# Side-chain replacements in a nanobody against a phage tail assembly protein

The starting design is a nanobody (VHH) of 122 residues, modelled against a phage tail assembly protein from Desulfocurvibacter africanus, mainly through its CDR2 and CDR3 loops. All structures and outcomes here are computed predictions, and binding has not been measured.

Target sequence: MSDIRSITLDTPVDVDGQKTSQLSLRVSRKVRDRLAAARLARESYGREHGNEETEICLFAVLAGVPVQSIEELEIADYAKLQEAYAGDGFLSRSPSSGGPSSPSAATQAGD

Starting design: EVQLQASGGGFVQPGGSLRLSCAASGSTSKLYNVGWFRQAPGKEREFVSAINNYYEDESYYADSVKGRFTISRDNSKNTVYLQMNSLRAEDTATYYCAPLAGLNFGGEYDYWGQGTQVTVSS

In silico complex, binder last:
Amino acid sequence: MSDIRSITLDTPVDVDGQKTSQLSLRVSRKVRDRLAAARLARESYGREHGNEETEICLFAVLAGVPVQSIEELEIADYAKLQEAYAGDGFLSRSPSSGGPSSPSAATQAGD
Amino acid sequence: EVQLQASGGGFVQPGGSLRLSCAASGSTSKLYNVGWFRQAPGKEREFVSAINNYYEDESYYADSVKGRFTISRDNSKNTVYLQMNSLRAEDTATYYCAPLAGLNFGGEYDYWGQGTQVTVSS
Repeated sequence: MSDIRSITLDTPVDVDGQKTSQLSLRVSRKVRDRLAAARLARESYGREHGNEETEICLFAVLAGVPVQSIEELEIADYAKLQEAYAGDGFLSRSPSSGGPSSPSAATQAGD
Repeated sequence: EVQLQASGGGFVQPGGSLRLSCAASGSTSKLYNVGWFRQAPGKEREFVSAINNYYEDESYYADSVKGRFTISRDNSKNTVYLQMNSLRAEDTATYYCAPLAGLNFGGEYDYWGQGTQVTVSS
């Protein structure tokens, strides 16, 4: 299994003055990558950053690019990175302990 | 625009060692991601090794050089090195270094700078 995945962008993005239509992402779910992302998020966005900022920083870490390069992605291209990572817990994923206890079909009917 | 210069090539016998250097030229001294590439006569340029300077130290190697080559960086000199050990005739090539857009090892860079010749002959 390759530990790098290439993502083709619909809209080229700048990386240190070099435009690219491709980002290559280390597909890694190791704790060290989350720690590096948290450190980068504090440096880039401050102590009161949210989960979205942390995810942006994780993609910057995994792709080896500046945070600005991830920030400048179009939403559709950003979604490709999310899909490549397959729902890993960049966002502070809640345990599903309470998730299905709420009947989501009932909320569609009862909201 | 970052321009990188490769140096340190030469003639060496099989089994020998060389260390290549890659340094920025011009007014900028930032070396974030640097890749080594080589091109042998009659072949396409191919990826050799890369180092990531942004976050954690991460090194990448083509399978053909893994275990024999070591990429490293000296931050005080803003220089990337490629230590090549156990050299083989198939390592004969012109070696180039280039800035990378992240971890894109495909080598789509418009300015390659000067290469350095490595010749391994028995």

Numbering runs sequentially along each chain, without an antibody scheme. In CDR2, Tyr54 and Tyr55 lie against a largely nonpolar target patch around Val65, while Glu56 and Glu58 pair with target arginines. In CDR3, Leu103 and Phe105 provide packing, and Asn104 hydrogen-bonds to a target strand. Every replacement is made in the nanobody, and each design is built on, and compared with, the best design so far.

## Glu56Tyr/Asn104Gln

Glu56 forms a salt bridge with target Arg39, and Asn104 hydrogen-bonds to target Thr20, Ser24 and the Gln22 backbone. The design ranks about level with the start, which is retained. Tyr56 trades the salt bridge for packing on target Arg32, Ala36 and Val61 and hydrogen bonds to Asp33 and the Arg32 backbone. Gln104 keeps its bonds except that to Thr20. Gains and losses may cancel.

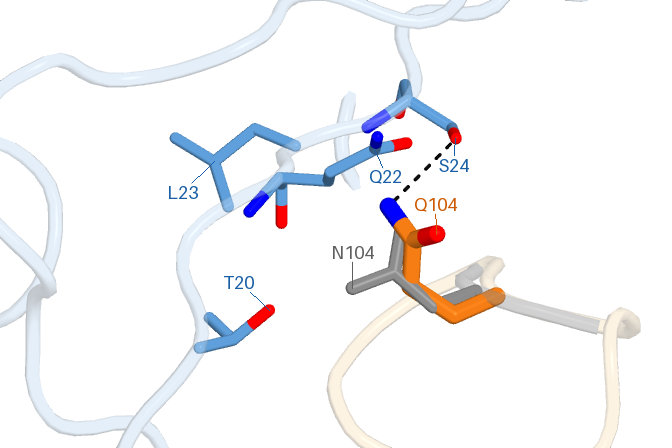
Asn104Gln beside target Thr20, Gln22 and Ser24, with the old side chain gray, the new one orange and target residues blue. Each close-up shows one of several predicted models, with close polar atoms joined by dashes; only those that persist from model to model count as bonds in the text.

## Tyr55Phe/Glu58Gln/Phe105Met

Tyr55 packs against target Leu40, Ala60, Val61 and Val65 and hydrogen-bonds to the Val65 backbone. Glu58 pairs with target Arg26, and Phe105 rests on target Ile4. The combination underperforms in silico and is dropped. The model cannot place it reliably, so the lost hydroxyl, charge and aromatic ring all remain possible causes.

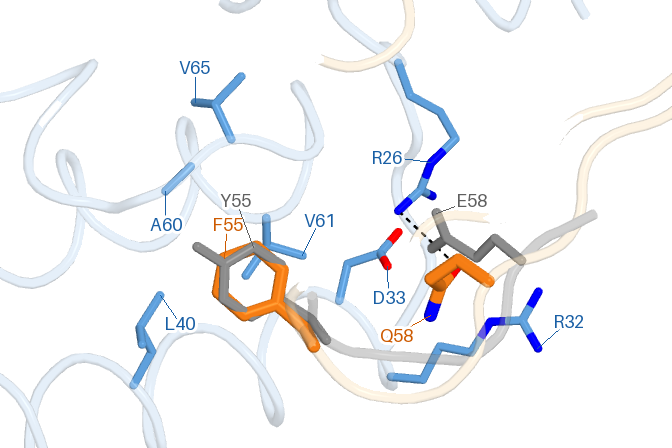
Tyr55Phe and Glu58Gln with target Arg26, Asp33, Leu40 and Val65.

## Glu58Ile/Pro99Ile

Although Glu58 pairs with target Arg26, it also lies near the like charge of target Asp33. Pro99 only grazes target Gln18. This pair is predicted to stabilize the complex and is carried forward. Both isoleucines make slight contact, with Arg26 and Gln18 respectively. Relief of charge repulsion may outweigh the lost salt bridge, but position 99 could also contribute.

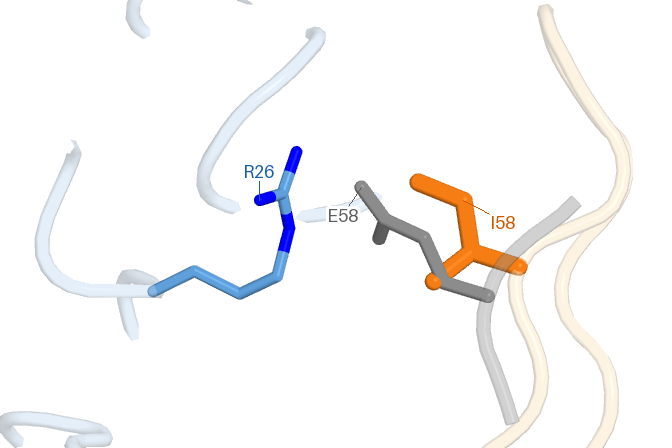
Glu58Ile beside target Arg26.

## Ile58Leu/Gly102Met

Ile58 brushes target Arg26, while Gly102 lies in light contact with target Val15, Ala63, Gly64 and Val65. The design ranks far worse and is discarded. No dependable binding mode emerges. Methionine may crowd a space suited to glycine, although the leucine is not tested separately.

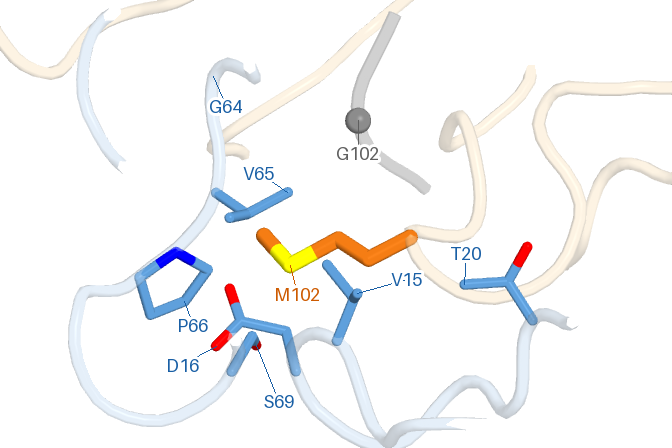
Gly102Met overlaid on the earlier pose, near target Val15, Gly64 and Val65.

## Tyr54Asn/Ile58Pro/Leu100His

Tyr54 hydrogen-bonds to target Asp16 and covers target Gly64, Val65 and Pro66. Ile58 and Leu100 have marginal contacts with target Arg26 and Gln18. Together the replacements are predicted to destabilize the complex greatly, and none is kept. The docking is uncertain; asparagine offers less nonpolar surface, and proline could distort the backbone.

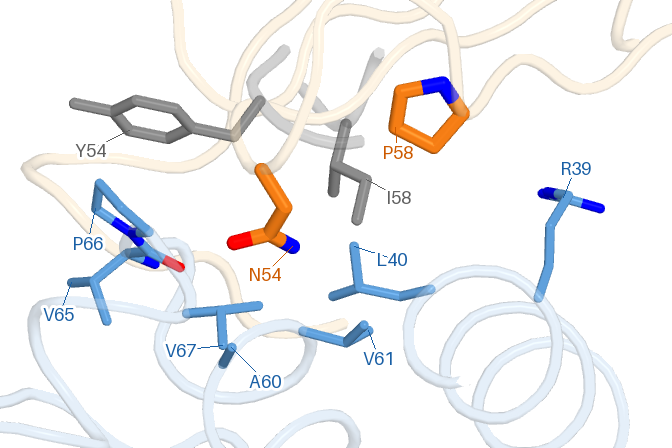
Tyr54Asn and Ile58Pro with target Arg39, Val65 and Pro66.

## Ser29Gln/Ile99Pro/Leu100Pro

Ser29 in CDR1 has no lasting target contact, and Ile99 and Leu100 merely skim target Gln18. In silico, the design underperforms badly and is set aside. It has no well-defined position on the target. Since little direct contact is at stake, consecutive prolines may instead be misshaping the base of CDR3.

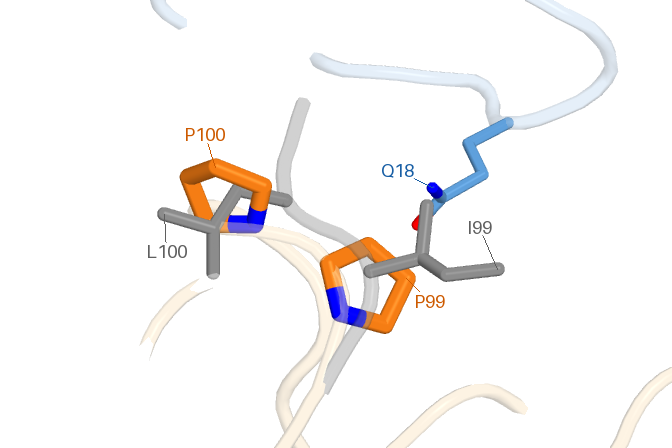
Ile99Pro and Leu100Pro overlaid on the earlier pose, near target Gln18.

## Asn52Ala/Leu103Phe/Asn104His

Asn52 hydrogen-bonds to the backbone of target Gly64, Leu103 packs against target Arg26 and Ala63, and Asn104 bonds to target Gln22 and Ser24. The result ranks far below the best design so far and is rejected. With three contact residues altered and no trustworthy pose, the cause cannot be assigned.

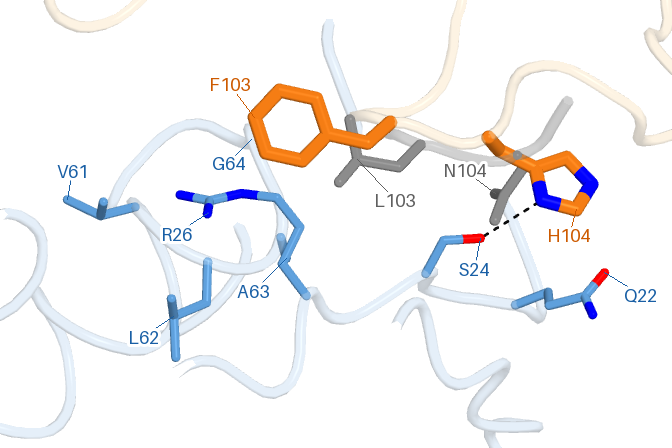
Leu103Phe and Asn104His with target Gln22, Ser24, Arg26 and Ala63.

## Tyr54Phe

This replacement removes only the hydroxyl through which Tyr54 bonds to target Asp16. It is predicted to destabilize the complex, so tyrosine stays. Phe54 still packs against target Asp16, Gly64, Val65 and Pro66, but the hydrogen bond is gone. Leaving a ring against the carboxylate without supplying another donor probably accounts for the cost.

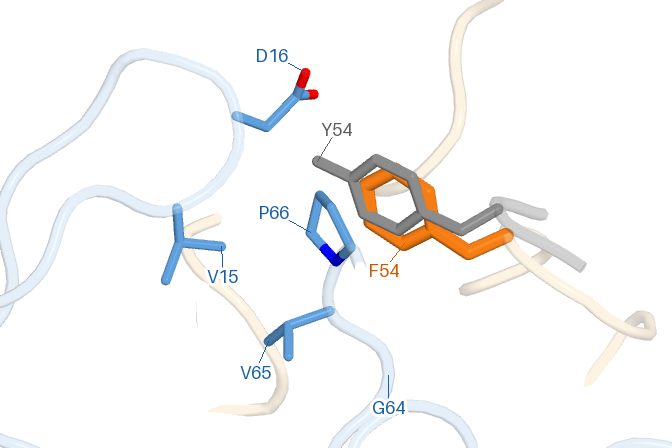
Tyr54Phe beside target Asp16, Gly64, Val65 and Pro66.

## Asn104Asp

The amide of Asn104 hydrogen-bonds to target Ser24 and the Gln22 backbone. Its acidic counterpart ranks far worse and is not adopted. Asp104 retains only faint contact with target Thr20, Gln22 and Ser24. Aspartate has nearly the same shape, but it is charged and its side chain cannot donate hydrogen bonds. A need for a neutral donor would also fit the earlier tolerance of Gln104.

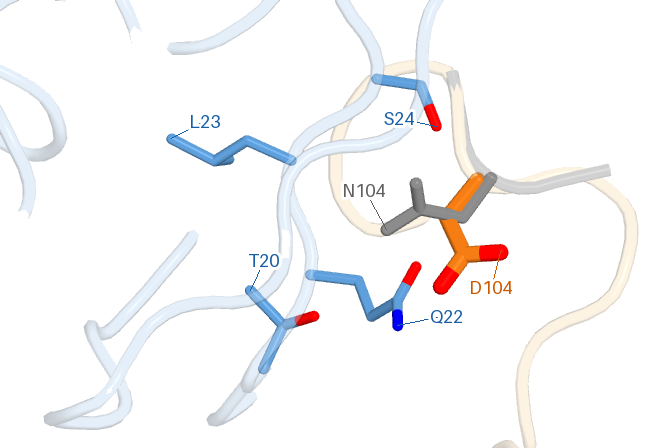
Asn104Asp beside target Thr20, Gln22 and Ser24.

## Leu103Tyr

Leu103 fits against target Arg26 and Ala63. Tyrosine here underperforms by a wide margin in silico, and leucine is retained. This replacement alone leaves the model unsure where the nanobody sits, suggesting that the site cannot accommodate a long, rigid ring with a polar tip.

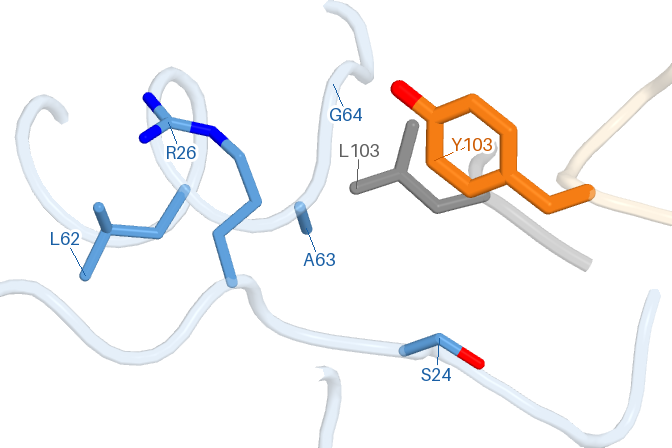
Leu103Tyr overlaid on the earlier pose, near target Arg26 and Ala63.

## Tyr55Phe

In the best design so far, Tyr55 packs on target Leu40, Ala60, Val61 and Val65 and hydrogen-bonds to the backbone at Val65 and Val67. Without the hydroxyl the design ranks worse, and it goes no further. Phe55 lies instead against target Arg39, Leu40 and Glu43. Elsewhere, Leu103 gains packing on target Gly64, but Tyr60, Ala101 and Asn104 lose packing on target Ile4, Thr20 and Gln22, respectively. The hydroxyl appears to anchor the ring and help align the wider interface.

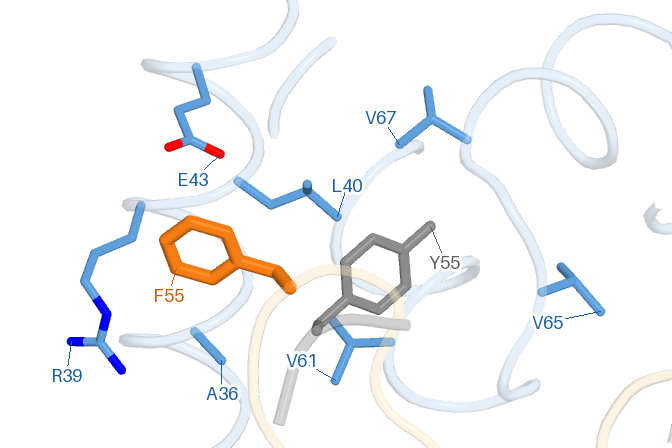
Tyr55Phe among target Arg39, Leu40, Glu43, Val65 and Val67.

## Asn53Ser

Asn53 in CDR2 makes no persistent contact with the target. The serine variant outperforms its parent in silico and becomes the best design so far. Ser53 makes no persistent contact either, so the contacts do not explain the gain; an effect on loop shape is possible.

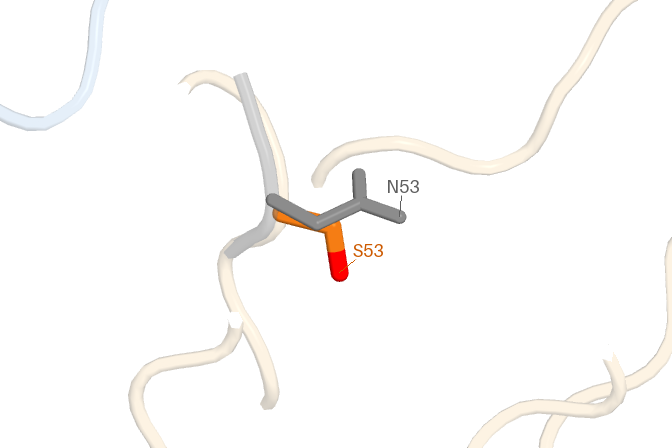
Asn53Ser, with no target residue near enough to be drawn.

## Ile58Tyr/Ala101Ser/Gly102Trp

Ala101 packs against target Val15 and Thr20. Ile58 lightly touches target Arg26, and Gly102 skirts target Val15 and Ala63 through Val65. A large predicted destabilization of the complex rules this design out. Its placement is unresolved. As with methionine, bulk at position 102 is a plausible cause, but again other replacements accompany it.

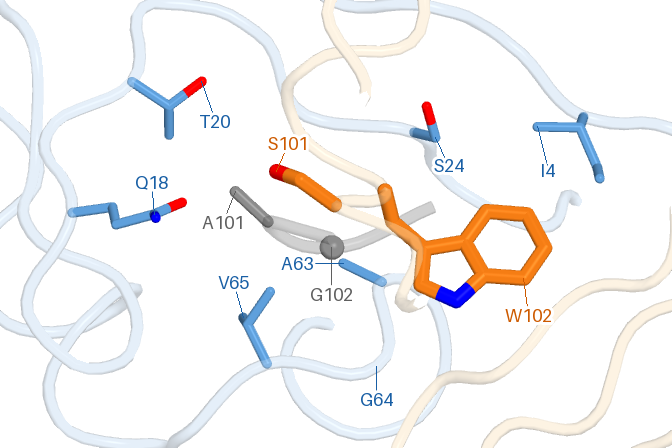
Ala101Ser and Gly102Trp with target Thr20, Ala63, Gly64 and Val65.

## Leu103Gln/Phe105Met

Leu103 meets target Arg26 and Ala63, and Phe105 meets target Ile4. Replacing both gives a design that ranks far worse and is abandoned. The model finds no convincing arrangement, perhaps because a polar amide and a flexible chain preserve too little of the nonpolar fit.

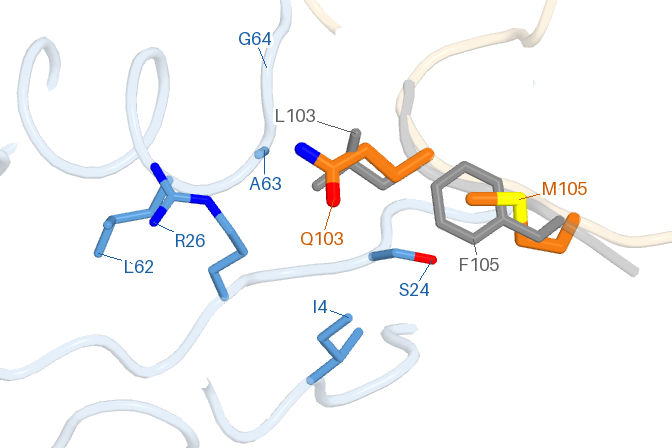
Leu103Gln and Phe105Met with target Ile4, Arg26 and Ala63.

## Tyr111Arg

Tyr111 in CDR3 has no regular partner on the target. Arginine leaves the ranking essentially unchanged, so tyrosine remains. Arg111 just reaches target Gln18, apparently too glancing a contact to matter.

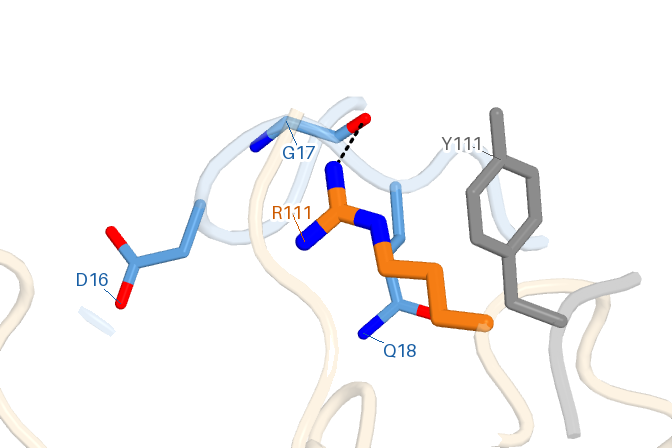
Tyr111Arg near target Asp16 and Gln18, with the earlier nanobody overlaid on the new pose.

## Asn52Glu/Glu56Tyr/Ile99Pro

Asn52 bonds to the target Gly64 backbone, Glu56 pairs with target Arg39, and Ile99 grazes target Gln18. The set strongly underperforms in silico and is not kept. Glu52 still packs on Gly64 but loses the hydrogen bond, while nanobody Asn33 gains one to that backbone. Tyr56 bonds to target Arg26 and Asp33 and packs on Arg32, Pro99 grazes Gln18, and Tyr55 loses its bond to target Val67. Because Tyr56 and Pro99 were tolerated together earlier, suspicion falls on placing an acid against the backbone at position 52.

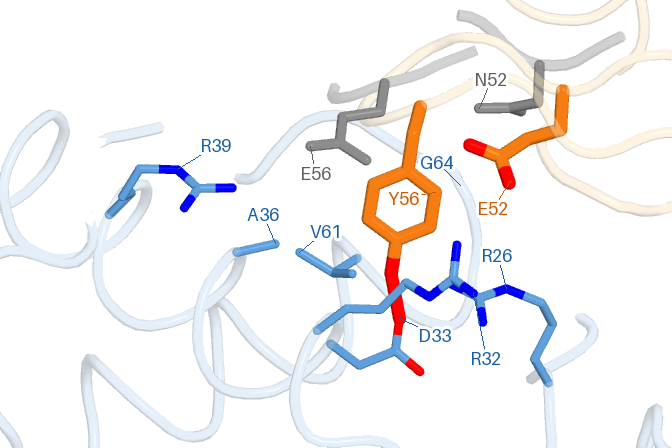
Asn52Glu and Glu56Tyr with target Arg26, Asp33, Arg39 and Gly64.

## Asn33Ile/Leu103Phe

Nanobody Asn33 sits at the edge of contact with target Gly64, and Leu103 lies against target Arg26 and Ala63. This design ranks much worse and is discarded. It cannot be docked with confidence, echoing the other aromatic replacements at 103, although Ile33 may share responsibility.

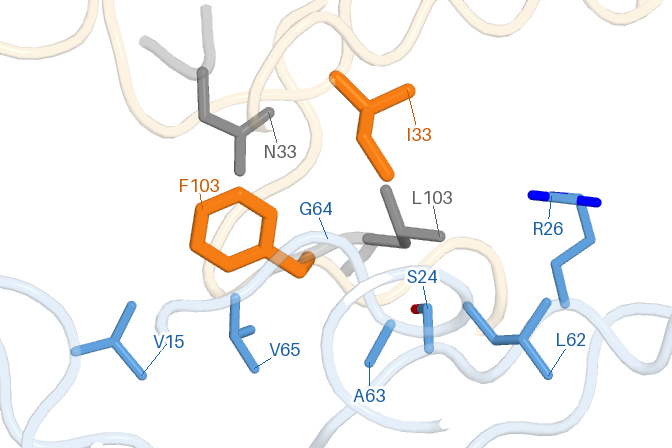
Asn33Ile and Leu103Phe with target Arg26, Ala63 and Gly64.

## Tyr54Leu/Gly107Pro/Asp110Gln

Tyr54 bonds to target Asp16 and packs over Gly64 through Pro66, whereas Gly107 and Asp110 have no sustained target contacts. The combination is predicted to stabilize the complex, and all three replacements are kept. Leu54 packs on target Val65 and Pro66, nanobody Tyr32 now packs against and hydrogen-bonds to Asp16, and Tyr109 gains packing on target Gln22. Unlike phenylalanine, leucine may leave room for Tyr32 to take over as donor. Pro107 and Gln110 remain out of steady contact but could influence CDR3, so the credit cannot be divided.

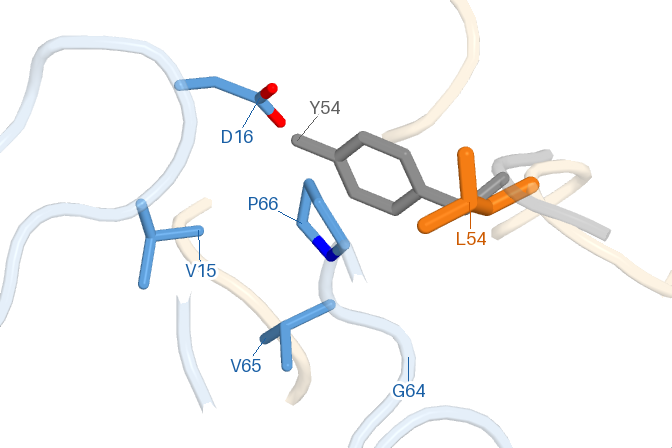
Tyr54Leu beside target Asp16, Val65 and Pro66.

## Tyr32Asn/Tyr55Lys/Gly106Pro

Tyr32 now bonds to target Asp16, Tyr55 occupies the nonpolar patch around target Val61 and Val65, and Gly106 has no steady partner. Ranking far worse, the design is rejected. No reliable complex is modelled. Lysine would bring charge into a nonpolar site, asparagine may fall short of Asp16, and proline may strain CDR3.

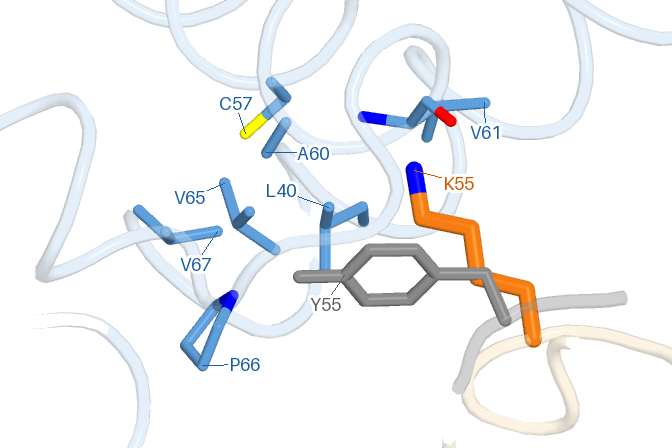
Tyr55Lys overlaid on the earlier pose, near target Leu40, Val61 and Val65.

## Asn53Ser/Tyr54Leu/Glu58Ile/Pro99Ile/Gly107Pro/Asp110Gln

These accumulated replacements define the best design overall, which ranks far better than the start and has a confidently predicted interface.

Final design: EVQLQASGGGFVQPGGSLRLSCAASGSTSKLYNVGWFRQAPGKEREFVSAINSLYEDISYYADSVKGRFTISRDNSKNTVYLQMNSLRAEDTATYYCAILAGLNFGPEYQYWGQGTQVTVSS

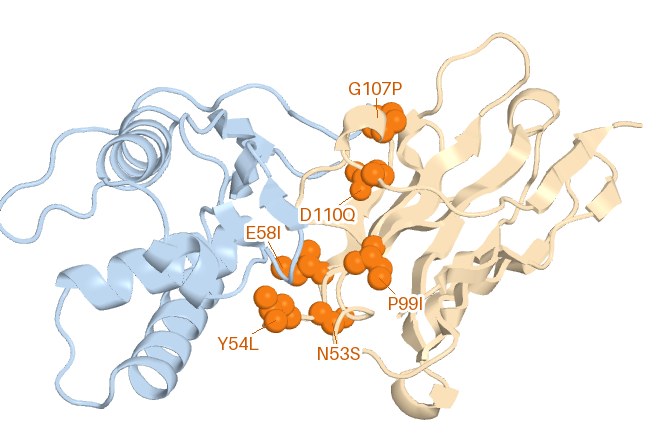
The final complex, with the target pale blue, the nanobody pale orange and side chains that differ from the start as orange spheres.

The predictions favor a binder that combines nonpolar packing with well-placed hydrogen bonds. Tyr55 fills the patch formed by target Leu40, Ala60, Val61 and Val65 while bonding to the backbone. Asn104 offers a neutral amide to target Thr20, Gln22 and Ser24, and Leu103 fits against target Ile4, Arg26 and Ala63. Single replacements support these three most directly.

Around them, the favored design uses Phe105 and Tyr60 to cover target Ile4, Asn52 to bond to the Gly64 backbone, and Glu56 to pair with Arg39. Uncharged Ile58 packs on target Arg26. Leu54 appears to suit target Val65 and Pro66 when Tyr32 supplies a donor for Asp16.

The predictions argue against removing the hydroxyl at 55, putting an acid at 104, placing an aromatic ring at 103, or using phenylalanine at 54. More tentatively, because the evidence comes from combined replacements, they disfavor bulk at 102, an acid at 52, a polar side chain at 103 and consecutive prolines at the base of CDR3.